Mutating a nanobody against a beta-hydroxyacyl-ACP dehydratase

The target is a beta-hydroxyacyl-ACP dehydratase from Lentisphaerota, possibly a single domain of it, and the binder is a 124-residue nanobody. All structures and binding outcomes here are computer predictions rather than measurements.

Target sequence: MAGSLVLDSDFPGFRGHFPGNPILPGACLIEAAVQLISCGTGKALLLAEVERVKFFSPVKPGEEVKLDFNIEYLPDAISAKGTMMSGDRKICTMKLKMTAGCCAG

Starting design: QVQLQESGGGLVQTGGSLRLSCKASGRTFILKTMAWSRQAPGKQREFVASIRLARGRAYYSGSVKGRFTVSRDNAKETVYLQMNDLKPEDSAVYYCAASTLRFQLLSSPGYQYWGRGTQVTVSS

Predicted structure:
Amino acid sequence: MAGSLVLDSDFPGFRGHFPGNPILPGACLIEAAVQLISCGTGKALLLAEVERVKFFSPVKPGEEVKLDFNIEYLPDAISAKGTMMSGDRKICTMKLKMTAGCCAG
Amino acid sequence: QVQLQESGGGLVQTGGSLRLSCKASGRTFILKTMAWSRQAPGKQREFVASIRLARGRAYYSGSVKGRFTVSRDNAKETVYLQMNDLKPEDSAVYYCAASTLRFQLLSSPGYQYWGRGTQVTVSS
Repeated sequence: MAGSLVLDSDFPGFRGHFPGNPILPGACLIEAAVQLISCGTGKALLLAEVERVKFFSPVKPGEEVKLDFNIEYLPDAISAKGTMMSGDRKICTMKLKMTAGCCAG
Repeated sequence: QVQLQESGGGLVQTGGSLRLSCKASGRTFILKTMAWSRQAPGKQREFVASIRLARGRAYYSGSVKGRFTVSRDNAKETVYLQMNDLKPEDSAVYYCAASTLRFQLLSSPGYQYWGRGTQVTVSS
């Protein structure tokens, strides 16, 4: 699964992290990956485990981030492994395990 | 729970202009971004343009940048694609798409809602 996204300056995850120098925190990148994969697979997914994550550089508002994930369908979960890049700059790598949500809201 | 309806497609000569509309209905208050994609015969669906509904920030594919403009009218729950300087390569079925995600997608994968499409044909 490949995708591309941008987070504008009004994205809540930038506020309060570094006032005056808004940098997207790592937890927001994991959330963005889960949301992209959930939408791309057509499943309401919840993060079950962060099996591995490495952060190499921060993301600022307005930067285009390209995501490239390999998706593996397990009997009771989805595993995703991939990278996030801004141009040639590596943002992070991660391996996530996700499960279907149990409740309709 | 969200429906998208495109209109405004048709036949136009090279160098001409068309304006597409996409009206959203249903639970539209959940939508954060709307977009245009297109698919020519025998090709994969490709991203054209997107617009953030709250603040109107727009993004374009390189092939249309400078020629196409996306805009929104939130009171009418409608987005538009103004297509100028049309080329035969722009001929395709144009699809409206929408997303509830808190980030703006610049690629066709990941949009949750899709319209049925409207044909644009640019003659040489």

Numbering runs sequentially along each chain, without an antibody numbering scheme. The starting design docks mainly through CDR3. Its Gln104 and Leu106 form backbone hydrogen bonds with target Val6 and Ser4, while its Phe103 lies against target Leu5, Leu7, Ala32 and Gln35. From CDR2, Tyr59 rests on target Val6 and Arg55 forms a salt bridge with target Asp10. This design is the first lead, and each trial is compared with the current lead.

Trial 1. The mutation p.Gly110Val is predicted to be unfavorable for binding. Gly110, in CDR3, only grazes the target's helical Leu36 and Cys39. The valine variant has no reliable modelled placement, so whether its branched side chain crowds the helix or disturbs the loop remains open.

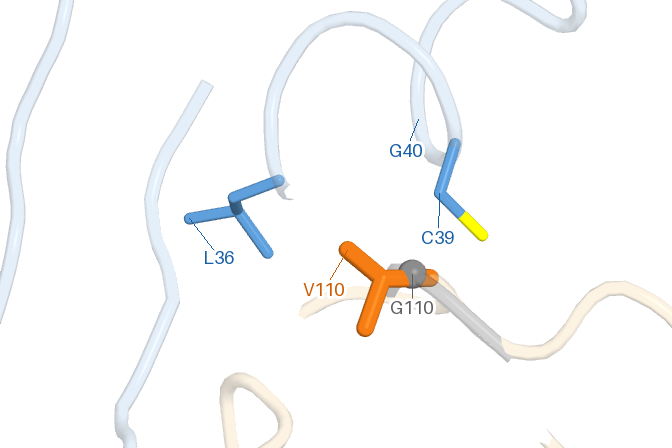
Close-up of p.Gly110Val laid onto the earlier pose near target Leu36, Cys39 and Gly40, with the old residue gray, the new one orange and target residues blue. Throughout, dashed lines are the polar contacts of just the one model drawn; the discussion ignores those that don't recur across predictions.

Trial 2. With p.Tyr59Leu, predicted association with the target deteriorates. The CDR2 tyrosine lies against target Val6, and the leucine variant cannot be docked with confidence. Leucine is hydrophobic too, but may be a poor substitute for a broad, flat ring.

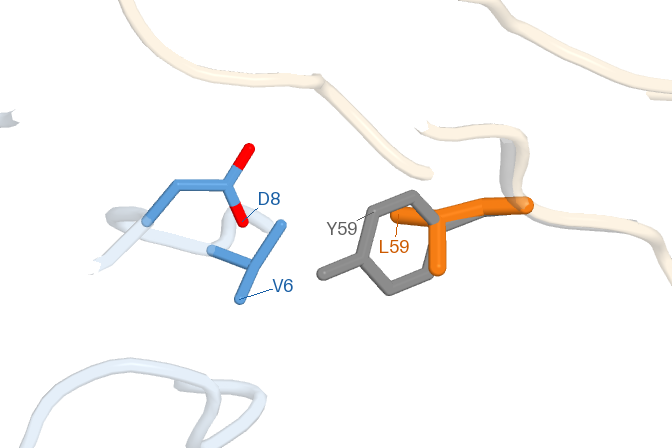
The p.Tyr59Leu variant laid onto the earlier pose, beside target Val6 and Asp8.

Trial 3. Together, p.Tyr59Ile and p.Gly110Tyr hurt predicted binding. One removes the ring over target Val6, and the other adds a ring near target Leu36 and Cys39. No dependable pose emerges, and the two effects cannot be separated.

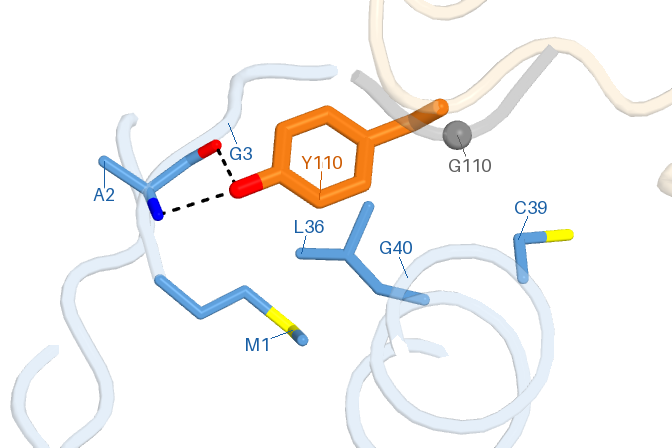
The p.Gly110Tyr site, with target Met1 to Gly3, Leu36, Cys39 and Gly40.

Trial 4. When p.Gln104Tyr enters the current lead, modelled binding is weakened. Gln104 touches target Val6 and pairs with its backbone. Tyrosine could in principle keep that backbone bond, but the variant's placement is uncertain, perhaps because the ring is too bulky here.

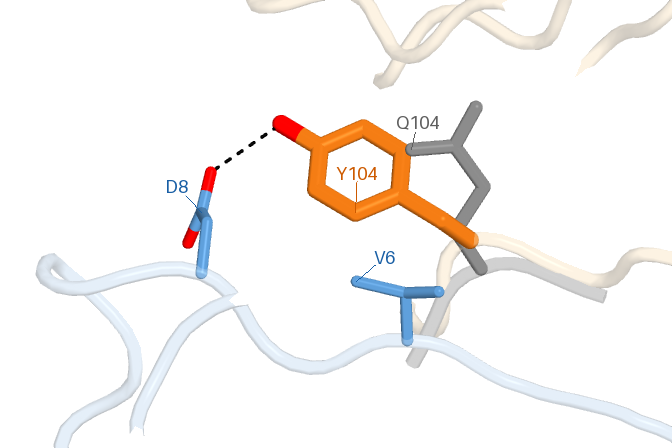
The p.Gln104Tyr site, with target Val6 and Asp8.

Trial 5. The mutation p.Gln104His is predicted to be favorable for binding. Histidine keeps both interactions with target Val6 and also reaches target Asp8, touching it and forming a hydrogen bond. A compact ring that can donate to a carboxylate plausibly suits this acidic loop. Elsewhere, binder Phe103 gains contact with target Phe11, while binder Arg55 comes near the like-charged target Arg15. This variant becomes the current lead.

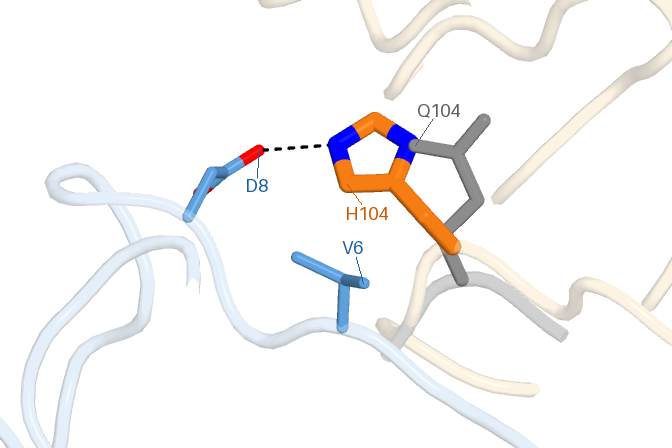
The p.Gln104His site, with target Val6 and Asp8.

Trial 6. With p.Phe103Arg, predicted association deteriorates sharply, and no trustworthy pose remains. Phe103 sits among target Leu5, Leu7, Phe11 and Ala32. Burying a charge among these nonpolar side chains would probably be costly.

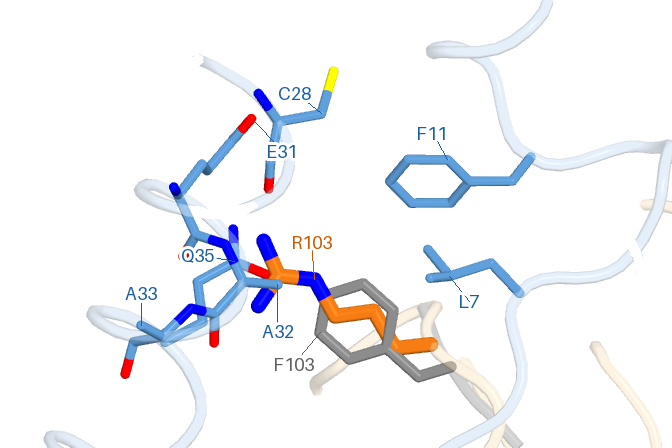
The p.Phe103Arg variant laid onto the earlier pose, near target Leu7, Phe11, Cys28 and Ala32.

Trial 7. The p.Arg57Gln change is about neutral for predicted binding. In CDR2, Arg57 touches target Asp8, hydrogen-bonds to Ser9 and forms a salt bridge with Asp10. Glutamine merely rests against the two aspartates, but binder Arg52 now pairs with Asp10, which may compensate. The current lead keeps arginine.

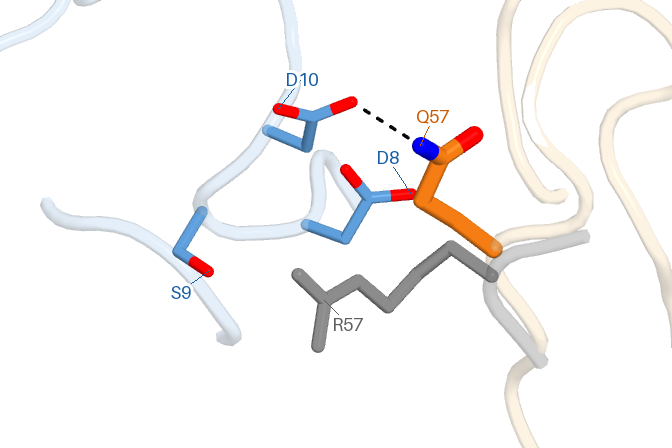
The p.Arg57Gln site, with target Asp8, Ser9 and Asp10.

Trial 8. When p.His104Asn and p.Leu106Gly are introduced together, modelled binding is greatly weakened, and the pose becomes uncertain. The pair removes both the ring that bonds to target Asp8 and the leucine covering target Ser4, Val6 and Glu64. Glycine may also loosen the paired backbone, though neither mutation is tested alone.

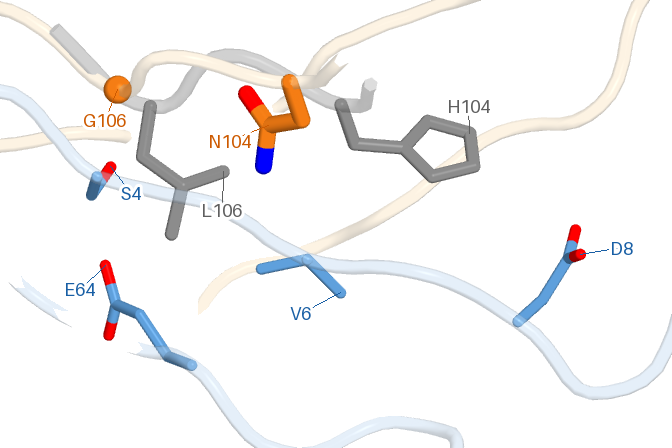
The p.His104Asn and p.Leu106Gly sites, with target Ser4, Val6, Asp8 and Glu64.

Trial 9. The pair p.Tyr59Val and p.Ser107Asn is predicted to be unfavorable for binding. Valine still touches target Val6, but asparagine gives up the serine's hydrogen bond to the backbone of target Ser4 and only brushes Gly3 and Ser4. Binder Phe103 also loses target Phe11. Either mutation could be responsible.

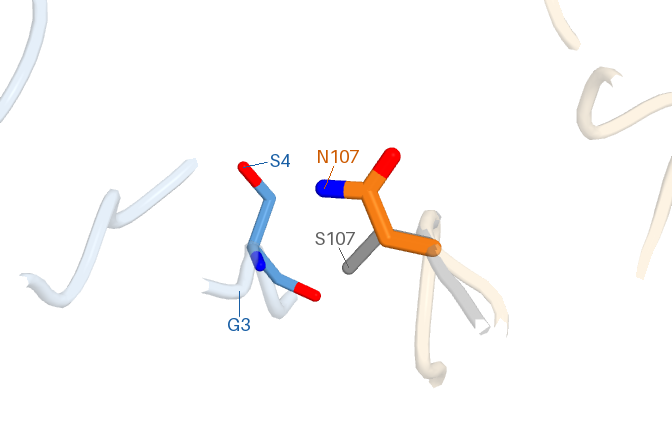
The p.Ser107Asn site, with target Gly3 and Ser4.

Trial 10. With p.Phe103Met and p.Gly110Phe, predicted association improves. Methionine keeps target Leu5 and Leu7, trading Phe11 and Ala32 for Cys28. Where glycine made little contact, Phe110 lies between the target's first strand (Gly3, Ser4, Leu5) and its helix (Ala32, Leu36), reaching Leu67. Binder Leu101 gains target Glu31 and Ala32, and binder Arg102 gains Phe11, while binder Gln112 leaves Cys39. The flexible methionine may make room for the new ring, but this trial cannot divide the credit. Both mutations join the current lead.

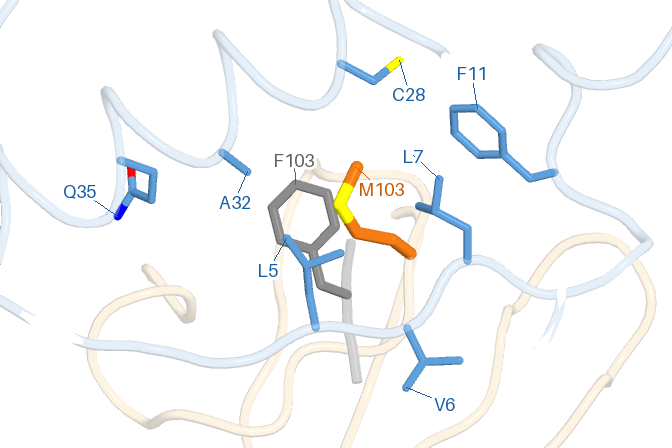
The p.Phe103Met site, with target Leu5, Leu7, Phe11, Cys28 and Ala32.

Trial 11. Together, p.Arg57Tyr and p.Phe110Ile hurt predicted binding severely. Tyr57 touches target Asp8 and Asp10 without arginine's polar bonds, and binder Arg52 again pairs with Asp10. Ile110 stays at target Gln35 and Leu36, gaining a backbone hydrogen bond to Gln35 but losing the strand and Leu67. Binder Arg102 and Pro109 lose contacts too. The vacated groove is a likely cause, although the mutations are not separated.

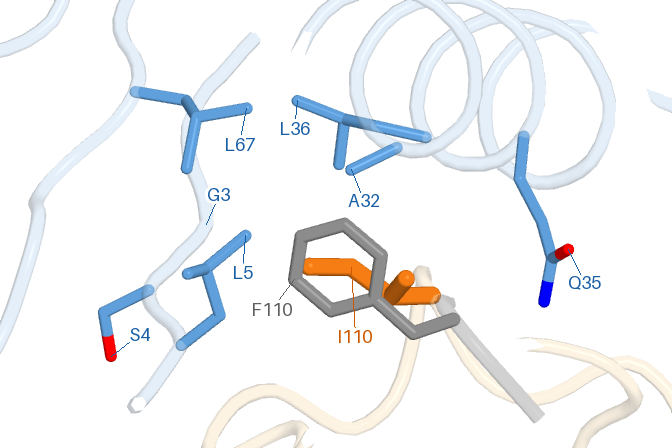
The p.Phe110Ile site, with target Gly3 to Leu5, Ala32, Gln35, Leu36 and Leu67.

Trial 12. When p.Leu105Val enters the current lead, modelled binding is weakened. Both side chains only skim target Ser4 and Leu5, so direct contacts do not explain this. However, binder Leu101 loses target Glu31 and Ala32, binder Met103 loses Cys28, and binder Phe110 picks up Met1, Ala2 and Gly40. Leu105 may help set the shape of CDR3.

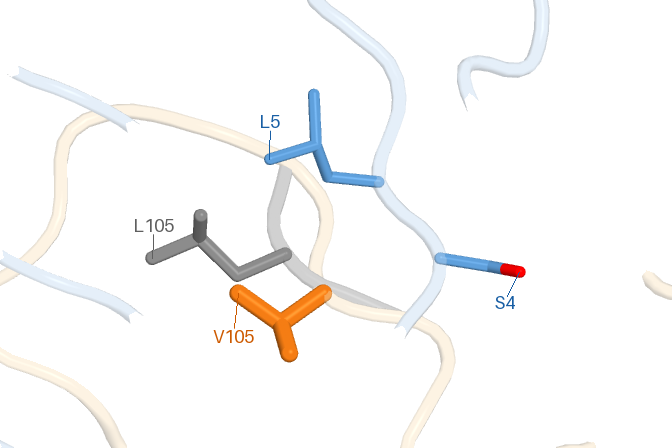
The p.Leu105Val site, with target Ser4 and Leu5.

Trial 13. The mutation p.Phe110Tyr is predicted to be strongly unfavorable for binding. The ring leaves target Ser4, Leu5, Ala32 and Leu67 for Met1, Ala2 and Gly40, and the tyrosine hydrogen-bonds to the Ala2 backbone. Binder Pro109 and Gln112 lose contacts with the helix. The groove apparently cannot accommodate the added hydroxyl, and the new bond seems a poor exchange for burial.

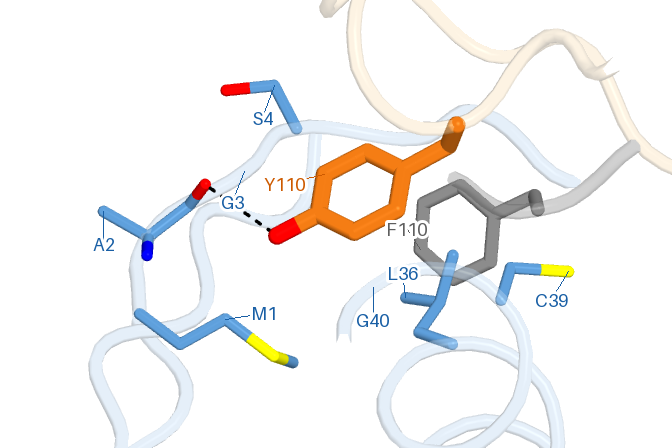
The p.Phe110Tyr site, with target Met1 to Ser4, Leu36, Cys39 and Gly40.

Trial 14. With p.Phe110Val, predicted association deteriorates greatly. Valine retains only target Leu36, while binder Leu101 loses target Glu31 and Ala32 and binder Met103 loses Cys28. Like isoleucine, valine appears too short to span the groove.

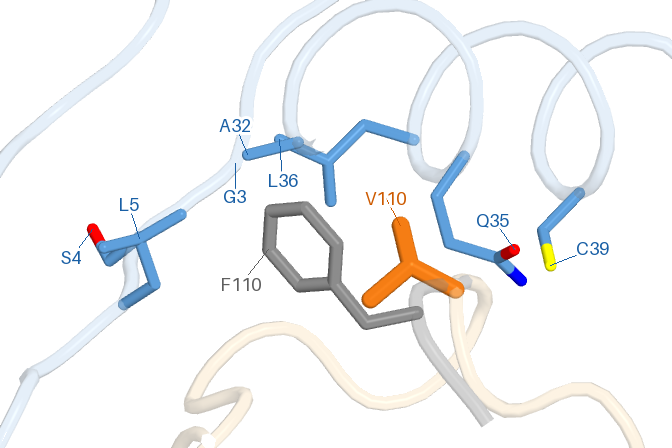
The p.Phe110Val site, with target Gly3 to Leu5, Ala32, Gln35, Leu36 and Cys39.

Trial 15. The p.Tyr111Gly change hurts predicted binding badly and leaves the docking unresolved. Tyr111 has no consistent contact with the target, so interface contacts offer no explanation. Its ring may brace CDR3 from within the binder.

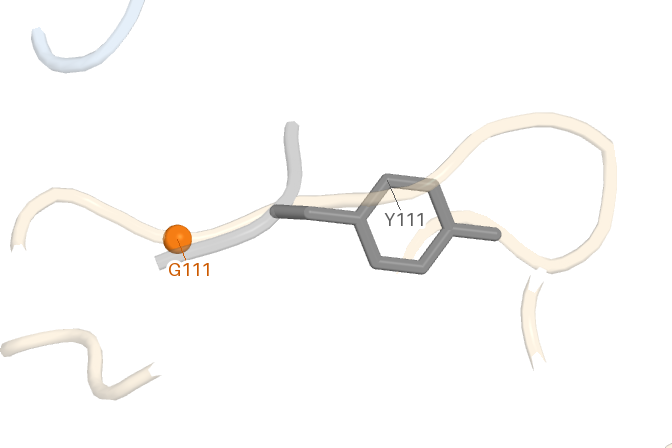
The p.Tyr111Gly site, with no target residue close enough to draw.

Trial 16. When p.Arg57Ser enters the current lead, modelled binding is improved. Serine gives up arginine's bonds to target Ser9 and Asp10 and hydrogen-bonds to Asp8 instead. Binder Pro109 gains a backbone hydrogen bond to target Gln35, while binder Arg102 loses Phe11. Since glutamine was neutral, removing the charge seems insufficient, and a short hydroxyl side chain may simply fit Asp8 better. The mutation is kept.

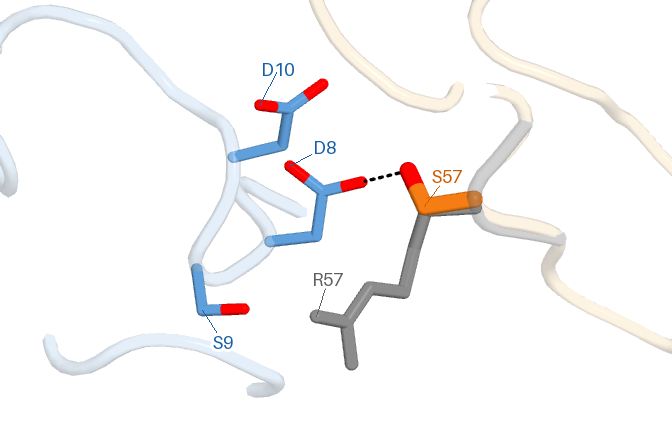
The p.Arg57Ser site, with target Asp8, Ser9 and Asp10.

The best design overall carries p.Arg57Ser, p.Phe103Met, p.Gln104His and p.Gly110Phe. It is predicted to bind far better than the starting design, and its interface is modelled with confidence.

Final design: QVQLQESGGGLVQTGGSLRLSCKASGRTFILKTMAWSRQAPGKQREFVASIRLARGSAYYSGSVKGRFTVSRDNAKETVYLQMNDLKPEDSAVYYCAASTLRMHLLSSPFYQYWGRGTQVTVSS

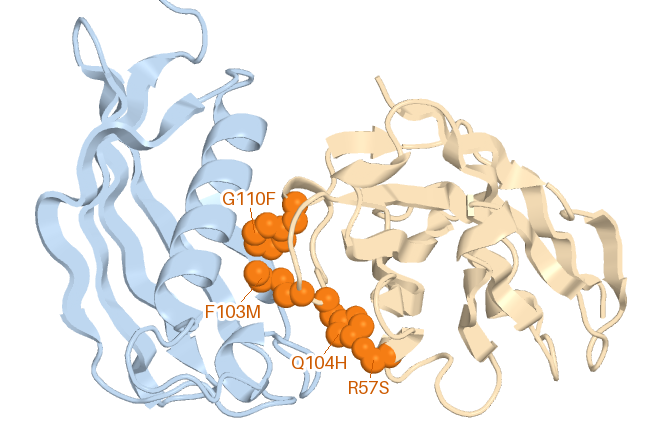
The whole final complex, with the target pale blue, the binder pale orange and side chains that differ from the start as orange spheres.

Against this target, the predictions favor a CDR3 that pairs with the backbone of target Ser4 and Val6, through binder His104, Leu106 and Ser107. Between the target's strand and helix, they favor nonpolar side chains: phenylalanine at binder position 110 together with methionine at 103, flanked by Leu101 and Pro109 on the helix. The target's acidic loop suits compact hydrogen-bond donors, with binder Ser57 and His104 meeting Asp8, while binder Arg52 and Arg55 form salt bridges to Asp8 and Asp10. Tyrosine remains the preferred cover for target Val6 at binder position 59.

The predictions disfavor arginine at binder position 103, tyrosine at 104, and tyrosine or short branched side chains at 110. They also favor keeping binder Leu105 and Tyr111, which scarcely meet the target but may hold the loop in shape.